Engineer: The target is a DUF4258 domain-containing protein from Chloroflexota. The site spans strands, a loop and a helical stretch, mixing greasy side chains with histidines and charged groups. How can a nanobody cover the greasy parts without burying polar groups unpartnered?

The target sequence is MSLRDIQERIQTNNYCLTRHALEECRARQIRLQDVKDAVSNGKVIETHVDDWGFDCFLVAGERFKGDVIHVACKIVEDVLQINMVYYPHPHLWEIDRKRKKR

The starting nanobody is QVQLVESGGGLVQAGGSLRLSCVVSGSVSGNISVGWYRQAPGKQRELVAAIDSEGTAGYVDSVKGRFTISKDNAKKTVYLQMNSLKPEDTADYFCNLIAYAFRLINVWGQGTQVTVSS

The two are predicted to dock like this:
């Protein structure tokens, strides 16, 4: 399973976010479009197979230049399931938030 | 199971110093981010200093130049050196560890009280 396959599911709206992923987006003021943009311009930086045999991917991508988020996702029955969205350095991100809002 | 234990708090006169320790027990891997927070009575908990797995440190303006966050990976300990303490630094101090692998680990310590007298 490749990055292209993940991106195609974003482009064709064949994806969903878990409740946890939605809650993290709301808490961090990350819009759904930001997640879609990050996956579309990002790259897979980690892969593994979970306890149920599903291929899992960690995609690193930008909401806008310099604002990197990580999107943890997997393919379940041909649907891209987005399980987690987070800033890779959450404490440092919190300190720099005022500067990054520019 | 990951646990954090803070120590090093106490009563100190203004201008004094304290070093807080946050000892990490249990197994944790991945990108580890640690923040020191403080909470004064009736106020929201606020982040004051942060350090990531690469050792990059950051500070809020109110403590910059006075507080230093550091780590000792061999002892699995994160430190907060607090110098030039002020009465407004009086608070309960907590460490928070966040680690991302394919599971989120987000753990808080129980806190250590710092009281700065004038």
């Amino acid at each position: 399973m490749s990055l292209r396959d993940i991106q195609e599911r974003i482009q064709t709206n064949n994806y969903c976010l878990t409740r946890h992923a939605l809650e993290e987006c709301r808490a961090r003021q990350i819009r759904l479009q930001d997640v879609k943009d990050a996956v579309s311009n990002g790259k897979v930086i980690e892969t593994h197979v979970d306890d149920w045999g599903f291929d899992c991917f960690l995609v690193a991508g930008e909401r806008f230049k310099g604002d990197v988020i990580h999107v943890a996702c997997k393919i379940v029955e041909d649907v891209l399931q987005i399980n987690m969205v987070y800033y890779p350095h959450p404490h440092l991100w919190e300190i720099d938030r005022k500067r990054k809002k520019r | 199971q990951v646990q954090l234990v803070e120590s090093g708090g106490g009563l100190v006169q203004a201008g004094g110093s304290l070093r807080l320790s946050c000892v990490v027990s249990g197994s944790v891997s991945g990108n580890i981010s640690v923040g020191w927070y403080r909470q004064a009575p009736g106020k929201q908990r606020e982040l004051v200093a942060a350090i990531d797995s690469e050792g990059t440190a950051g500070y809020v303006d109110s403590v910059k130049g006075r507080f230093t966050i550091s780590k000792d990976n061999a002892k699995k300990t994160v430190y907060l050196q607090m110098n030039s303490l002020k009465p407004e630094d009086t608070a309960d101090y907590f460490c928070n560890l966040i680690a991302y692998a394919f599971r989120l680990i987000n753990v808080w310590g129980q806190g250590t009280q710092v009281t700065v007298s004038s």

Analyst: Every structure and binding effect here comes from prediction, not laboratory measurement. Numbering runs sequentially along each chain, not by an antibody scheme. Each trial is compared with the baseline, the best design so far.

Engineer: Would you keep or drop F102T, in the binder's CDR3?

Analyst: Either way; predicted binding doesn't shift, so the baseline stands. Phe102 lies across the target's Glu46, Thr47, His48, Cys56, Phe57 and Leu58, while threonine reaches only His48. A new backbone hydrogen bond between binder Tyr59 and target Arg99 may compensate.

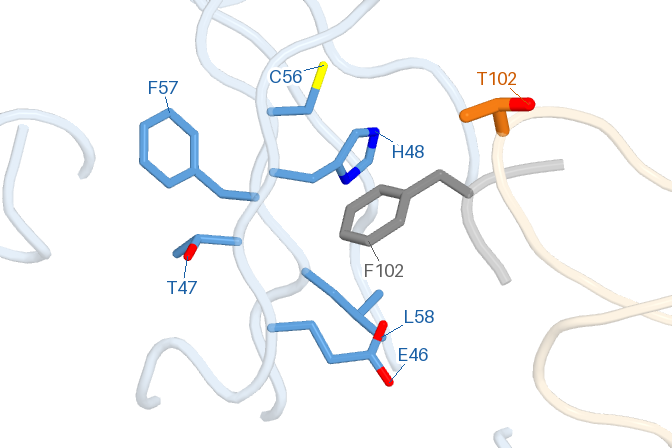
F102T beside target His48, Cys56, Phe57 and Leu58, with the old side chain gray, the new one orange and the target blue. Dashes in these pictures mark polar contacts in a single prediction; the discussion ignores those that don't recur across predictions.

Engineer: Rate G35I/Y100E/L104I, in CDR1 and CDR3: helps, hurts, or neutral?

Analyst: It hurts predicted binding badly and is dropped. Originally Gly35 grazes the target's His91, Tyr100 rests against its Tyr86 and Pro90, and Leu104 meets its Met84. The variant cannot be placed reliably. Putting a charge against those rings could be costly, but no swap is isolated.

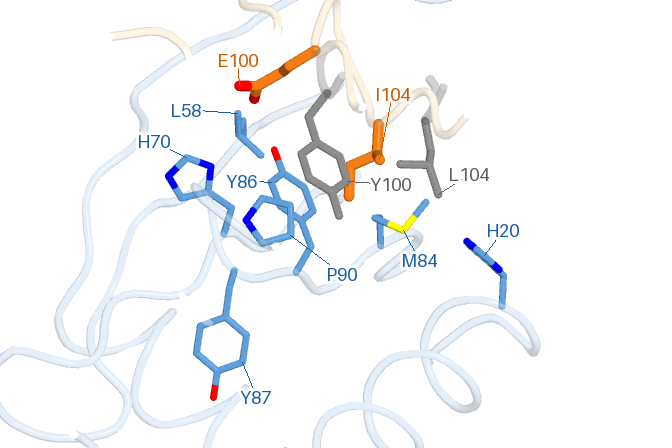
Y100E and L104I overlaid on the baseline's pose, near target Met84, Tyr86 and Pro90.

Engineer: Does A50L, in CDR2, retain less affinity than the baseline?

Analyst: Yes, less is predicted, so alanine stays. Ala50 nestles against the target's His91 and Leu92. The leucine variant has no dependable pose, perhaps because the space is too tight.

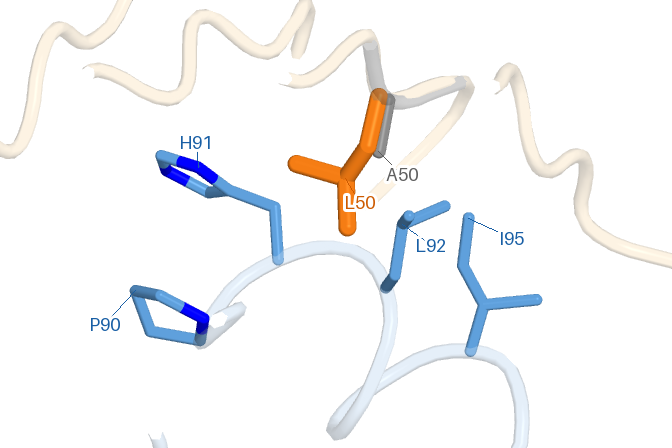
A50L overlaid on the baseline's pose, near target His91 and Leu92.

Engineer: Keep or drop D52S, also in CDR2?

Analyst: Modelled binding is about level, so aspartate remains. Asp52 hydrogen-bonds to the target's His89 and touches its Leu92; serine merely leans on His89. That hydrogen bond appears dispensable.

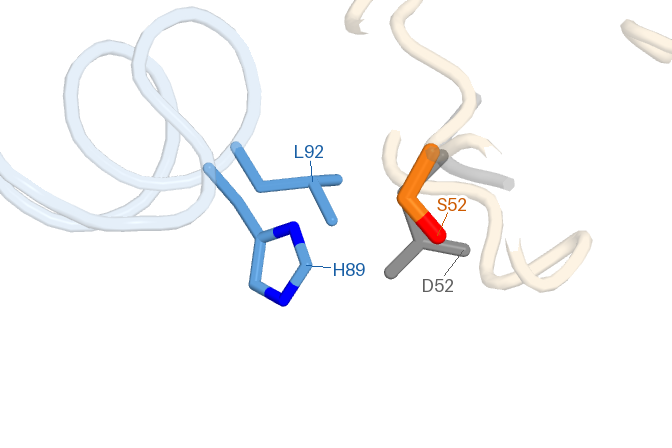
D52S beside target His89 and Leu92.

Engineer: How do you rate Y100R, in CDR3?

Analyst: It hurts heavily in the prediction and is discarded. Tyrosine covers the target's Tyr86 and Pro90, whereas arginine leaves the binding pose uncertain. A charged tip probably suits these rings poorly.

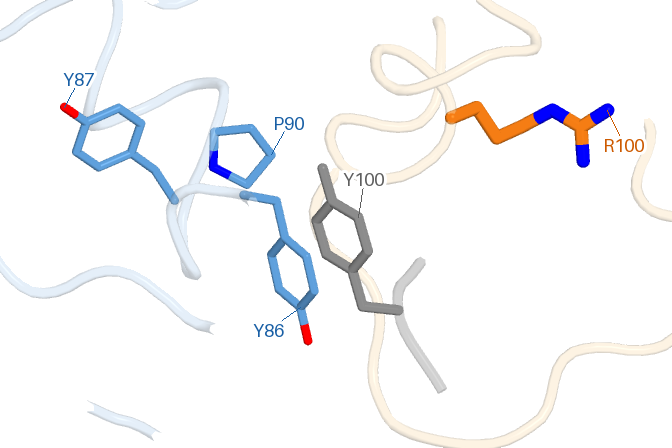
Y100R overlaid on the baseline's pose, near target Tyr86, Tyr87 and Pro90.

Engineer: Does V34S, in CDR1, give up affinity?

Analyst: No, predicted affinity is about the same, and valine stays. Val34 only brushes the target's His91. Ser34 bonds to it through the backbone, and binder Ser33 gains a hydrogen bond to the His91 backbone. These may simply replace bonds to water.

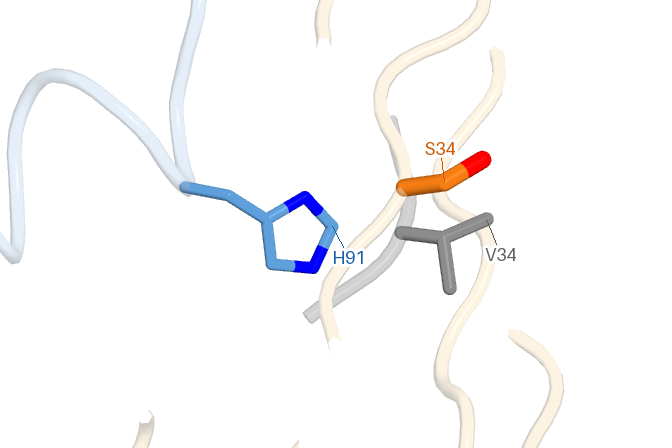
V34S beside target His91.

Engineer: Would you keep G58T/I98M/F102I, across CDR2 and CDR3?

Analyst: Drop it; predicted binding suffers greatly. In the baseline, Gly58 skims the target's Leu92 and Ile95, Ile98 meets its Pro90 and His91, and Phe102 covers the patch around its Cys56. No trustworthy arrangement emerges for the variant, and blame cannot be assigned to one swap.

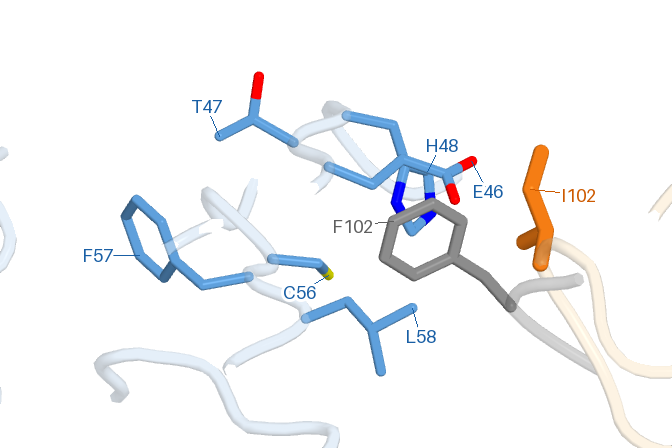
F102I overlaid on the baseline's pose, near target His48, Cys56, Phe57 and Leu58.

Engineer: Does Y100N, in CDR3, help, hurt, or do neither?

Analyst: It is predicted to hurt, so tyrosine stays. With asparagine, the model cannot settle on a pose. A short polar amide presumably covers the target's Tyr86 and Pro90 less well than a ring does.

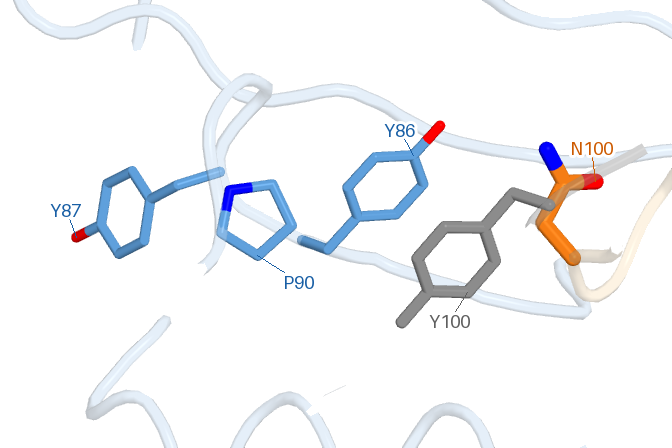
Y100N near target Tyr86, Tyr87 and Pro90.

Engineer: Does T56I, in CDR2, hold less affinity?

Analyst: No, the computed affinity is much the same, leaving the baseline unchanged. Threonine and isoleucine both touch the target's Leu92, and the greasier side chain brings no evident benefit.

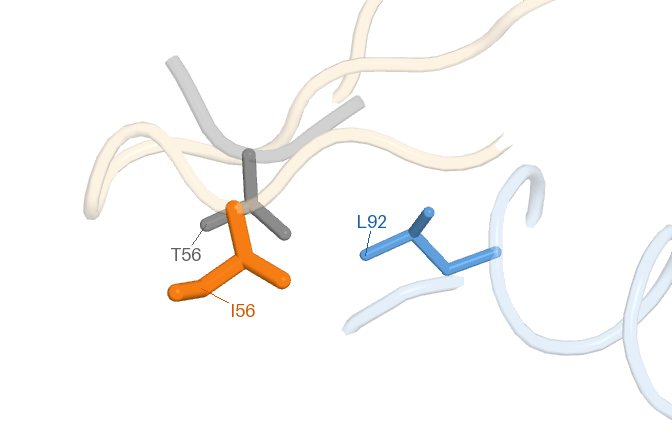
T56I beside target Leu92.

Engineer: Keep or drop I98K/F102W/L104M, all in CDR3?

Analyst: Keep it; predicted binding improves, making this the baseline. Lys98 retains isoleucine's contacts with the target's Pro90 and His91, plausibly through its hydrocarbon stem. Met104, like leucine, meets target Met84. Trp102 holds on to target His48 and Cys56 but trades phenylalanine's other partners for Ala72, Cys73, Lys74 and Asn83. The larger ring may fit these strands better, though the credit belongs to the swaps together.

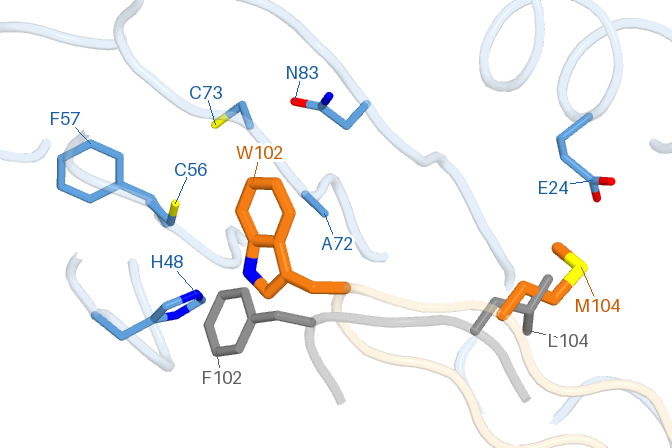
F102W and L104M, shown with target His48, Cys56, Ala72, Cys73 and Asn83.

Engineer: What is your rating for A57T, in CDR2?

Analyst: Neutral by prediction, so it is not carried forward. Both side chains sit at the fringe of the target's Leu92, probably too peripheral to matter.

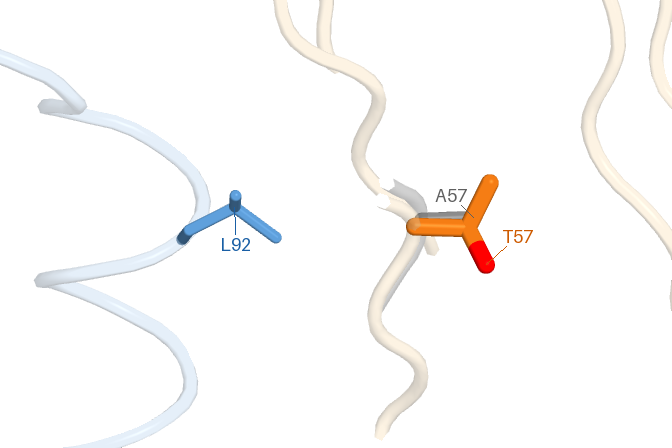
A57T near target Leu92.

Engineer: Does K98Y, in CDR3, retain less affinity?

Analyst: Yes, predicted affinity falls, and lysine stays. Tyrosine keeps the contact with the target's Pro90 but loses His91, although binder Ser33 gains a backbone hydrogen bond to that histidine. A broad ring may fit here less well than an aliphatic chain.

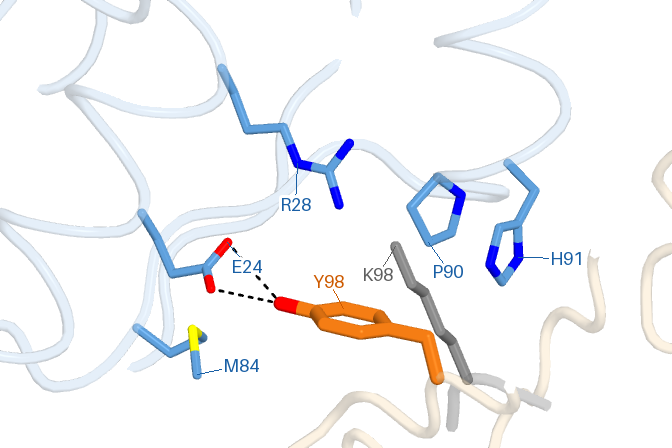
K98Y with target Glu24, Arg28, Met84, Pro90 and His91.

Engineer: Would you keep or drop A101G, in CDR3?

Analyst: Keep it; modelled binding improves, and it joins the baseline. Alanine makes only glancing contact with the target's Met84 and Tyr86; glycine does likewise and also brushes its Leu58. The contacts hardly explain the gain, though glycine's backbone freedom might help the loop settle.

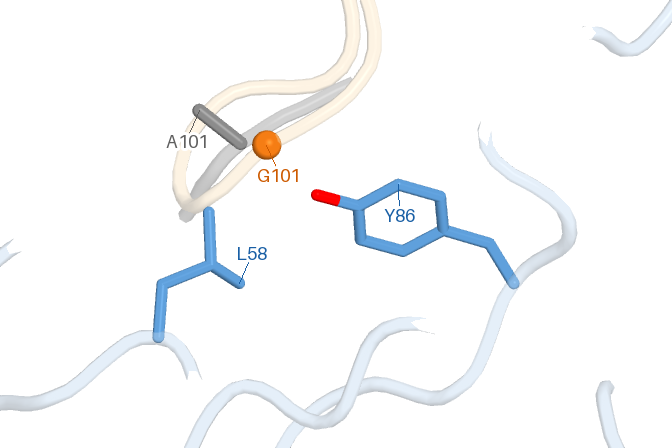
A101G near target Leu58 and Tyr86.

Engineer: Rate G58Y, in CDR2.

Analyst: It hurts predicted binding, so glycine stays. Gly58 lies just off the target's Leu92 and Ile95. Tyrosine presses against Leu92, but binder Ala50 and Asp52 lose that residue, and framework Leu47 loses target Glu94. The ring seems to gain its contact by displacing others.

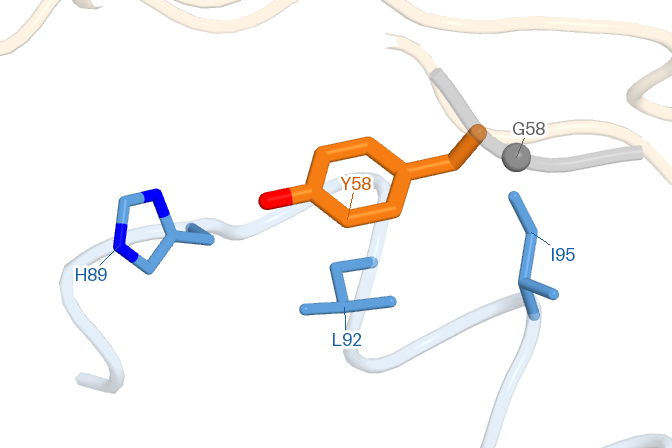
G58Y beside target His89, Leu92 and Ile95.

Engineer: Is affinity lower with G35A, in CDR1?

Analyst: No, it is expected to stay about equal, and the baseline holds. The added methyl makes firmer contact with the target's His91, but binder Leu47 loses that histidine and binder Ala50 loses target Leu92. The changes seem to cancel.

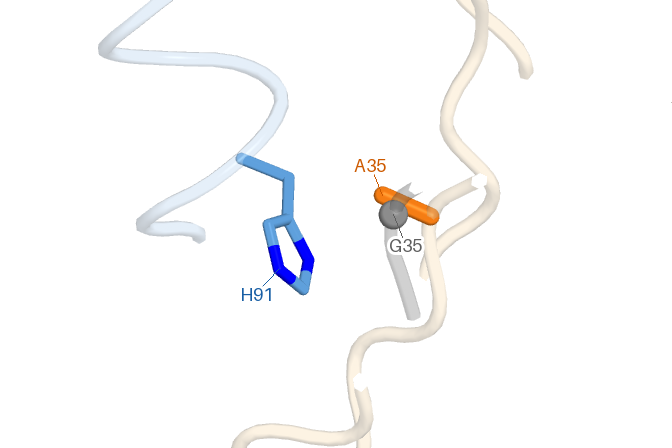
G35A beside target His91.

Engineer: Keep or drop Y100M, in CDR3?

Analyst: Keep it; predicted binding improves, and it becomes the baseline. Methionine covers the target's Tyr86 and Pro90, as tyrosine does. Binder Asn31 now reaches target Pro88, and binder Gly101 makes a backbone hydrogen bond to Tyr86. A flexible, nonpolar chain may let the loops sit closer while providing cover that arginine and asparagine seem unable to supply.

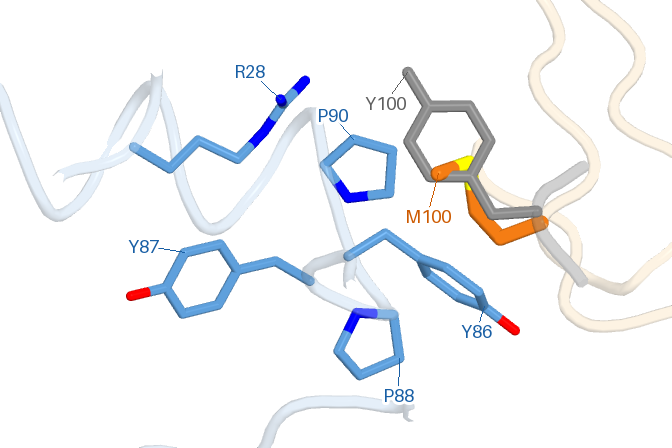
Y100M with target Tyr86, Tyr87, Pro88 and Pro90.

Engineer: Which design comes out best overall?

Analyst: The one carrying I98K/Y100M/A101G/F102W/L104M, all in CDR3. It is predicted to bind far better than the start, with moderate confidence in the interface.

Its sequence is QVQLVESGGGLVQAGGSLRLSCVVSGSVSGNISVGWYRQAPGKQRELVAAIDSEGTAGYVDSVKGRFTISKDNAKKTVYLQMNSLKPEDTADYFCNLKAMGWRMINVWGQGTQVTVSS

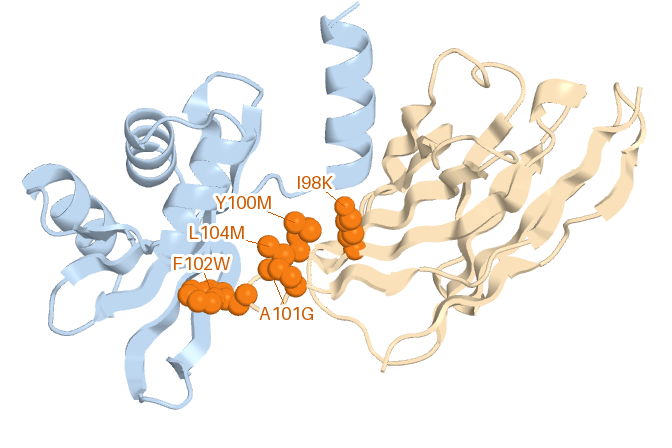
The whole final complex, target pale blue and binder pale orange, with side chains that differ from the start as orange spheres.

Engineer: So what does this target want from a binder?

Analyst: The predictions favor close coverage of the target's Pro90, His91 and Leu92. Binder Ser33 and Asn96 hydrogen-bond to His91, framework Tyr37 and Leu47 flank it, and small Ala50 and aliphatic-stemmed Lys98 fit alongside.

In CDR3, they favor a nonpolar, flexible Met100 over target Tyr86 and Pro90, with Gly101 bonding to Tyr86 through its backbone. Trp102 spreads across the target's strands and hydrogen-bonds to the backbone of its Phe57, while Met104 covers its Met84 and Tyr86. Those residues and Lys98 are supported as a group.

Binder positions 34, 52, 56 and 57 tolerate the swaps tried. The predictions argue against bulk at 50 and 58, tyrosine at 98, and charged or short polar side chains at 100. Binder Lys64 also sits near target Arg99, a possible repulsion that remains untested.